# Exploring a minibinder's interface with a phage tail fiber protein

The target is a phage tail fiber protein from Elioraea sp., possibly a single domain of it.

Target sequence: MASNLTTAGATFAMAALAGTYWLGLGTGQNPAGLVGEASTSGTGYARVPVIVTPSGPVGTNDSAATFTGFTVTQGAFTHGGLFTAQTGGECRWVGSLNAAVNIQAGVPITIQPGDLDVEVEVTA

Starting minibinder: SDAEILAKIEEVLAKVRAFDAAGGDDEAERERLIAEAYRYMEEAKNNSDLKAYAIGILIRLGAPLDKKMDDGVLTVTLGGVPLPIRFHFRQ

This is the structural model for those sequences.
């Protein structure tokens, strides 16, 4: 369904939505959220904090989000999810990455500032 | 007036931010905040922009909402307002 919001309305909505989330990596998505999330037990993978900072209708990460400490290679991940908690919680947003990332033992993954955004769409 | 409703929604958001900072685990408070957000969404009547503000608060609080995924855009529709939200990486 198409947006009927002006820039002001999208800005309001983004201000309400902005805040701290937890980024997880997965292999797909569905309406319930992130599919195929990386394994956590004994692997060194854990969701990482992301602060979504609003600028108008768009919220973006204003600092790096870094996965470190991997002890188990898990392969390629194609999707990211923003969760309300490090474990459990609700996947509030989910989407595909521009390029797959690889979870490889001993190799960190860094999402640079500005690389992640959430956008409330405005009317055409 | 729309200015008065905007001010009330901003007051609710401030309470929601305090609730989250306190740990976000007081279910009675979460339900009170959800009820306040619904109240001001309804009071916004035909102002879709103010409704979207209240709907954003409801999403943040984890209210049970109707969500649809279409072409990578999650849309929450409430009170006649579609709120389409796209999540993506820009690198």
């Amino acid at each position: 369904m198409a947006s009927n919001l002006t820039t002001a309305g999208a800005t309001f909505a983004m201000a309400a939505l902005a805040g701290t989330y937890w980024l997880g990596l997965g292999t797909g998505q569905n309406p319930a959220g992130l599919v195929g999330e990386a394994s956590t037990s004994g692997t060194g993978y854990a969701r990482v904090p992301v602060i979504v900072t609003p600028s108008g209708p768009v919220g973006t990460n204003d600092s790096a989000a870094t996965f470190t400490g991997f002890t188990v290679t898990q392969g390629a991940f194609t999707h990211g999810g923003l969760f309300t908690a490090q474990t459990g919680g609700e996947c509030r947003w989910v989407g595909s990455l521009n390029a797959a990332v690889n979870i490889q033992a001993g190799v960190p993954i860094t999402i640079q500032p500005g690389d992640l955004d959430v956008e409330v769409e405005v009317t055409a | 007036s729309d200015a008065e409703i905007l001010a009330k929604i901003e007051e609710v958001l401030a309470k929601v931010r305090a609730f989250d900072a306190a740990g976000g685990d007081d279910e009675a408070e979460r339900e009170r905040l959800i009820a306040e957000a619904y109240r001001y969404m309804e009071e916004a009547k035909n102002n879709s922009d103010l409704k979207a503000y209240a709907i954003g608060i409801l999403i943040r609080l984890g209210a049970p909402l109707d969500k649809k995924m279409d072409d990578g855009v999650l849309t929450v529709t409430l009170g006649g307002v579609p709120l389409p939200i796209r999540f993506h990486f820009r690198q």

All structures and binding effects described here are computed, not measured.

The 91-residue binder meets the target with both helices and strands. Helices 1 and 3 lie against the target helix carrying F12 and A16. Strand 3 and the tail after it pair backbone to backbone with target residues D115 to E121, while binder F87 and F89 rest on a largely nonpolar surface. This design is the first lead, and each variant is built from and compared with the current lead.

## G80S and R86S

Binder G80, in a loop, grazes target N4. R86, on strand 3, pairs with the backbone of target E119 and forms a salt bridge to E121. The predicted effect is negative. S86 touches E121 but makes neither bond, a plausible cause, though S80 may contribute.

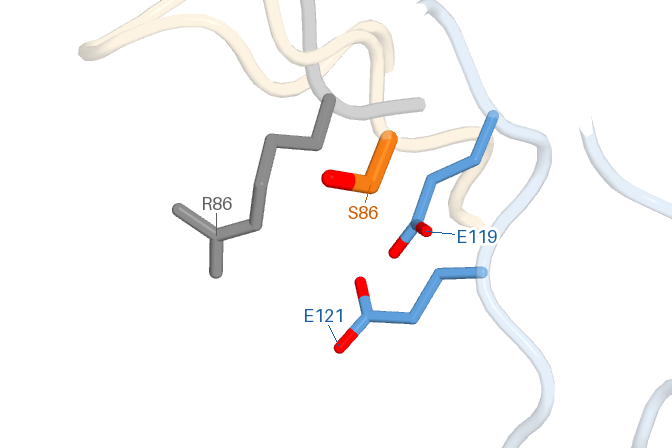
R86S near target E119 and E121, with the old side chain gray, the new one orange and target residues blue. Here and below, any dashes link polar atoms that lie close in one sampled model; some don't hold up in repeat predictions, and the text doesn't count them.

## V81L and H88L

On strand 3, V81 brushes target N4 and L5, and H88 pairs with target D117. The variant ranks about the same and is set aside. L81 finds no stable contact, while L88 pairs with target E119 instead, perhaps an even trade.

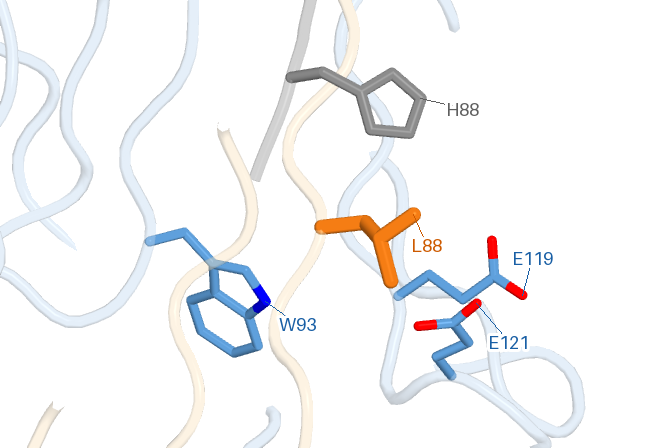
H88L near target W93, E119 and E121, with the old binder overlaid on the new pose.

## F87I and F89M

Binder F87 sits against target G80, L82, W93 to G95 and L116, while F89 meets target L23, L97 and L116. Together the mutations are predicted to diminish binding. M89 keeps those nonpolar partners, but I87 gains target V118 and loses G80 and L116. Isoleucine may cover this broad patch less well than a ring.

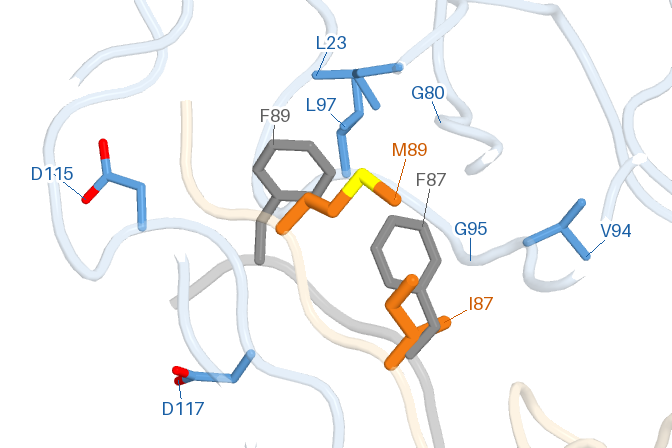
F87I and F89M among target L23, V94, G95 and L97.

## D49N and L50M

On helix 3, D49 hydrogen-bonds to the side chain and backbone of target T6, and L50 just reaches target F12. The result is a large predicted loss. M50 rests on F12, while N49 moves its backbone bond from T6 to target G9. Aspartate's negative charge may suit the start of the target helix, but neither mutation is tested alone.

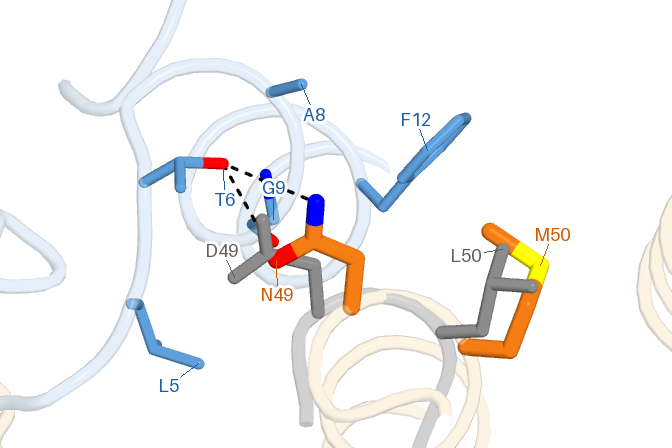
D49N and L50M beside target T6, G9 and F12.

## S48L and Q91S

S48, on helix 3, skims target N4 and L5, and the terminal Q91 leans on target D115. This variant ranks worse. L48 contacts target S3 to L5, and S91 bonds to the backbone of target N98. However, binder F89 loses its own N98 bond and R90 its salt bridge to target D117, which may outweigh the additions.

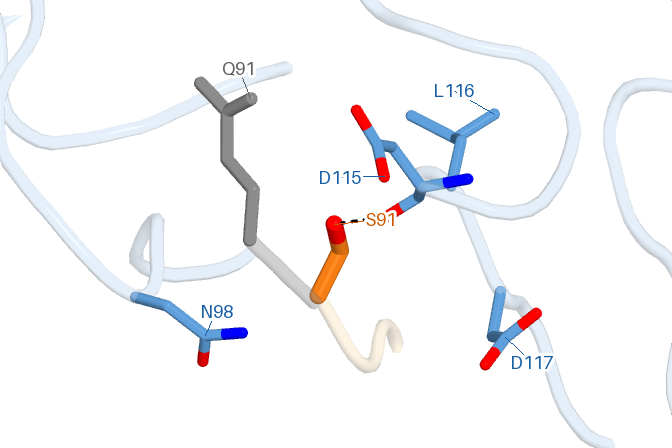
Q91S near target N98 and D115, with the old binder overlaid on the new pose.

## R60K

R60, on helix 3, hydrogen-bonds to the target backbone at A16 and A18. Predicted binding is essentially unchanged, and the lead keeps arginine. Lysine retains the charge and the A18 bond, and its contact with target L17 may offset the missing A16 bond.

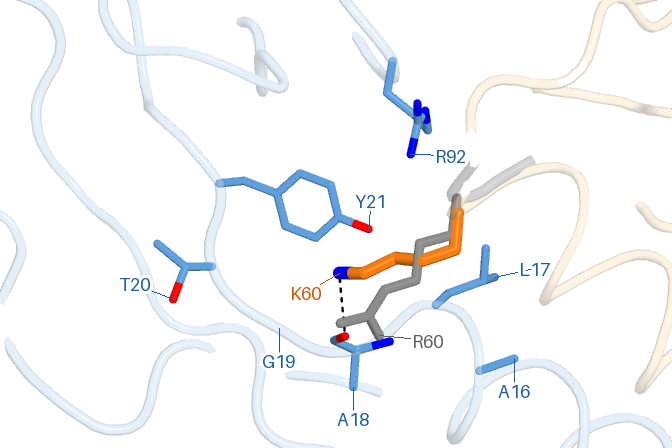
R60K beside target A16, L17 and A18.

## A52R

Binder A52, also on helix 3, nestles against target L5. The predicted effect is strongly negative. No reliable pose emerges, so contacts cannot explain it, but a long, charged side chain probably fits poorly here.

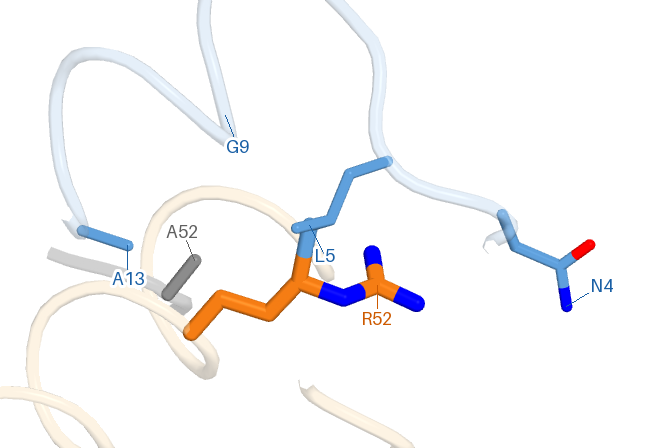
A52R near target L5, G9 and A13.

## P82T

P82, on strand 3, touches target M1. The mutation is predicted to boost binding, and this variant becomes the current lead. T82 contacts target M1 and A2, and both it and binder G80 form backbone hydrogen bonds to target N4. Proline lacks a backbone NH, so replacing it probably helps the strand engage the target's N-terminus.

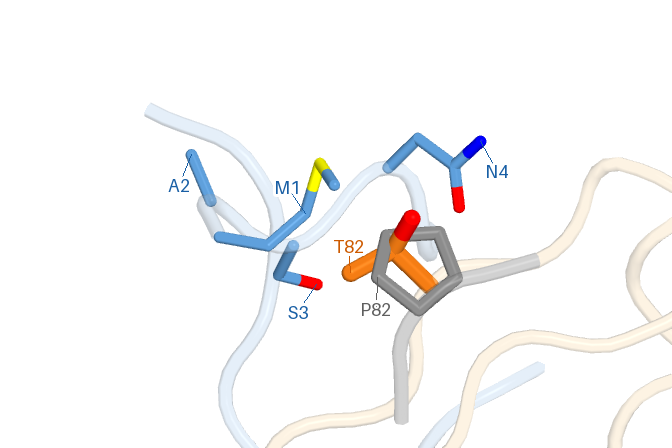
P82T alongside target M1 to N4.

## T77M

T77, on strand 2, has only glancing contact with target M1. The outcome is neutral, so threonine stays. M77 settles against M1, but packing on a possibly mobile chain end seems to add little.

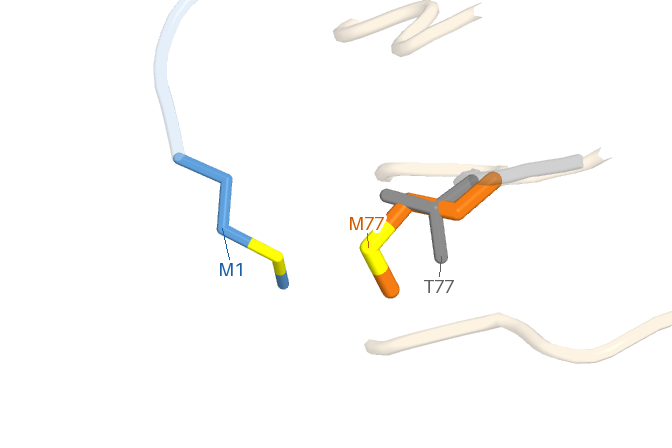
T77M next to target M1.

## G72P and L83P

The binder's loop residue G72 grazes target Q29 and V94, while L83, on strand 3, contacts target L5, A13 and V120. The pair ranks far worse, and the complex cannot be modelled with confidence. Proline could disrupt the strand, strain the loop, or both.

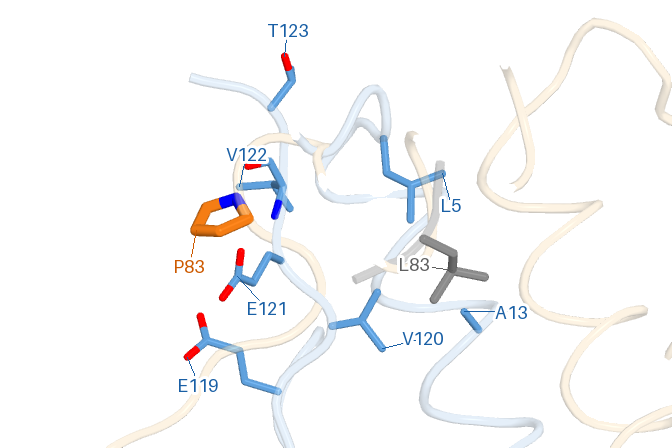
L83P overlaid on the earlier design's pose, near target L5, A13 and V120.

## T75K

On strand 2, T75 lightly touches target M1. The change brings a predicted loss. K75 still only brushes M1, but binder T82 loses its hold on target M1, A2 and N4. Lysine may unsettle that neighboring stretch.

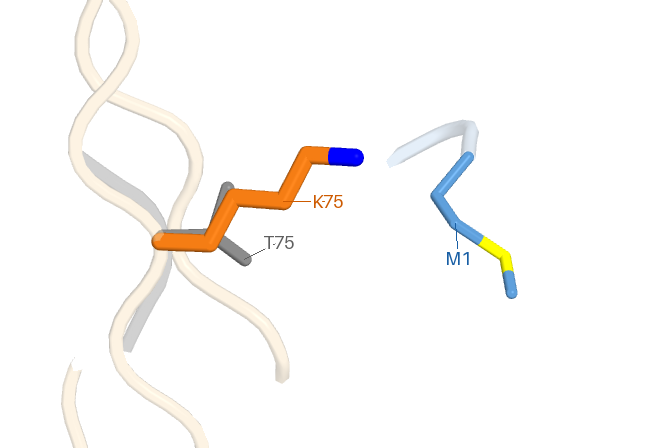
T75K close to target M1.

## Y38I

Y38, on helix 2, has no consistent contact with the target. The ranking hardly moves, and the lead stands. I38 makes none either, as expected away from the interface.

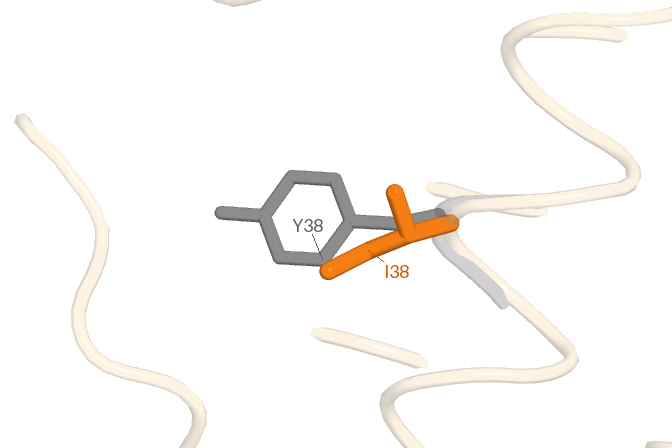
Y38I, with no target residue near enough to draw.

## G56Y and I85F

G56, on helix 3, lies just within reach of target A13, A16 and L17. I85, on strand 3, contacts target L17 and W93. Predicted binding falls sharply. Y56 meets target F12, A13 and V120, and F85 adds target R92 and V120. The pose shifts and binder L6, D49 and A52 lose contacts, suggesting that the added bulk pushes the helices out of place.

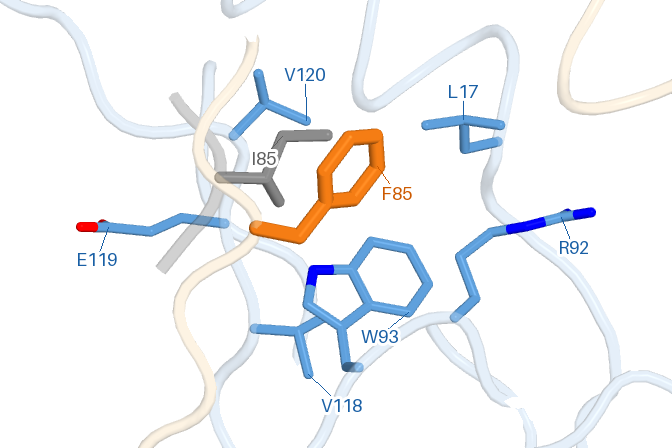
I85F among target L17, R92, W93 and V120.

## L6Q

L6, on helix 1, rests against target F12. The variant ranks about level and is not kept. Q6 touches the same ring, so this position appears to tolerate a polar side chain.

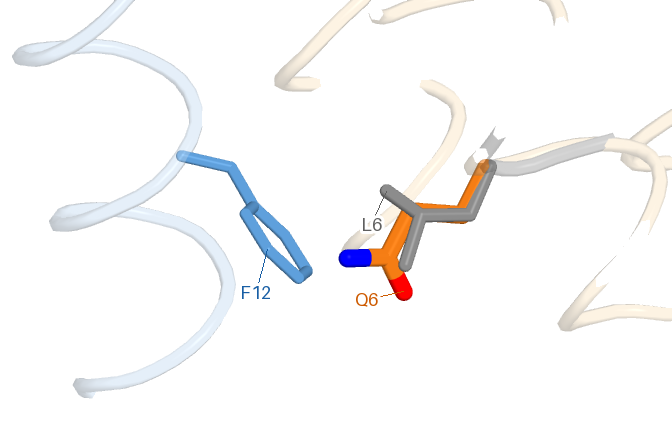
L6Q beside target F12.

## F87R

In the current lead, F87 covers target L82, W93 to G95, L116 and V118. The predicted effect is negative. R87 bonds to the V94 backbone but lies against only W93 and V94. That bond probably cannot repay the lost packing and the cost of putting a charge in a nonpolar site.

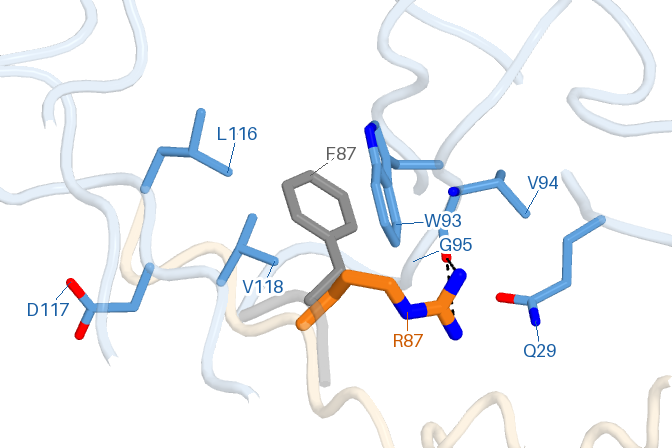
F87R near target W93, V94, L116 and V118.

## R60K and F89L

Binder R60 bonds to the backbone of target A16 and A18, and F89 contacts target L23, G80, L97, I111 and L116. The pair gives a predicted gain, and both mutations join P82T in the current lead. K60 again meets target L17 and A18, while L89 keeps the ring's partners except G80. Since R60K alone is neutral in the starting design, leucine is the likelier contributor, perhaps fitting this aliphatic pocket more comfortably.

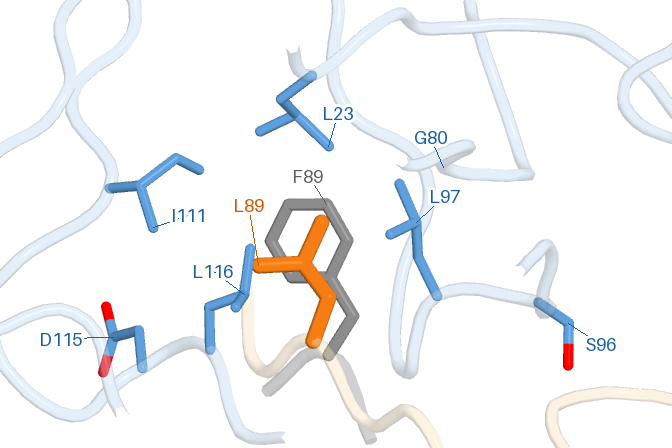
F89L among target L23, L97, I111 and L116.

## L83F and P84A

On strand 3, L83 now touches target A13, and P84 contacts target S3 and pairs with E121. The variant ranks much worse. A84 preserves the pairing, but F83 moves to target L5 and V120, and binder I59, L74 and T82 lose contacts. A bulkier side chain or a less rigid strand could be responsible.

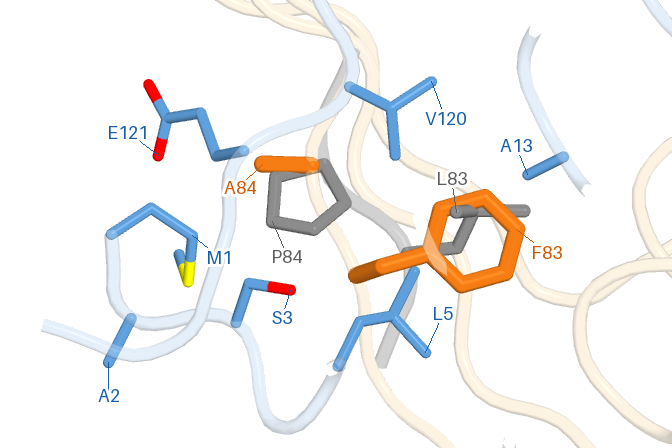
L83F and P84A near target L5, A13, V120 and E121.

## L13F and L89Y

L13, on helix 1, touches target A16, and L89 occupies the pocket at target L23, L97, I111 and L116. The predicted loss is large. F13 adds target A15, while binder R17 loses its hydrogen bond there. Y89 gives up L23 and reaches target D115, hinting that its polar ring suits the pocket poorly. Either mutation could be to blame.

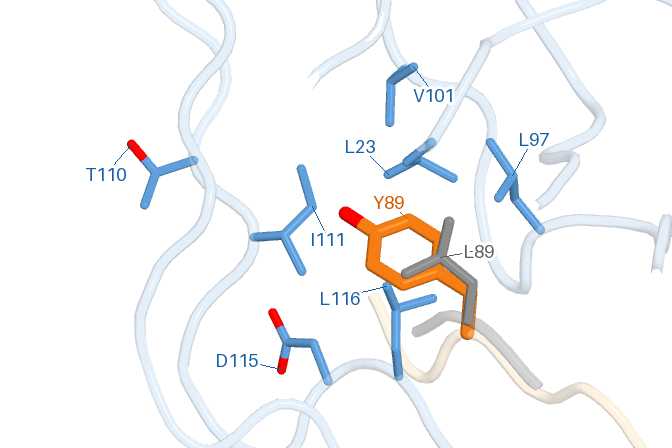
L89Y near target L23, L97, I111 and D115.

## The final design: R60K, P82T and F89L

The best design carries these three mutations, ranks better than the start and has a confidently predicted interface.

Final sequence: SDAEILAKIEEVLAKVRAFDAAGGDDEAERERLIAEAYRYMEEAKNNSDLKAYAIGILIKLGAPLDKKMDDGVLTVTLGGVTLPIRFHLRQ

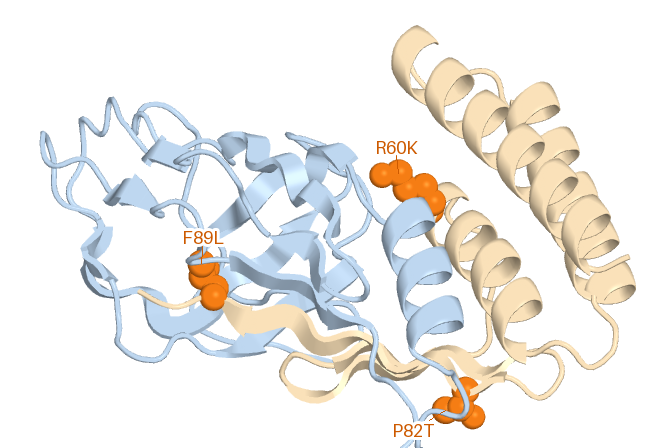
The final complex, with the target pale blue, the binder pale orange and the side chains changed by R60K, P82T and F89L as orange spheres.

## What this target wants

The predictions favor a binder strand that pairs with target D115 to E121 and presents well-sized nonpolar side chains: leucine at 83, isoleucine at 85, phenylalanine at 87 and leucine at 89. They prefer threonine to proline at 82, where the backbone bonds to target N4, and support keeping arginine at 86 beside the target's acidic residues. On helix 3, they favor aspartate at 49, small residues at 52 and 56, and either lysine or arginine at 60.

They disfavor arginine at binder positions 52 and 87, and lysine at 75. New prolines at 72 and 83 and added aromatic bulk at 13, 56, 83 and 85 also look risky, as does tyrosine at 89. Those warnings, like the preferences at 49 and 86, come from paired mutations and are less certain for any one position.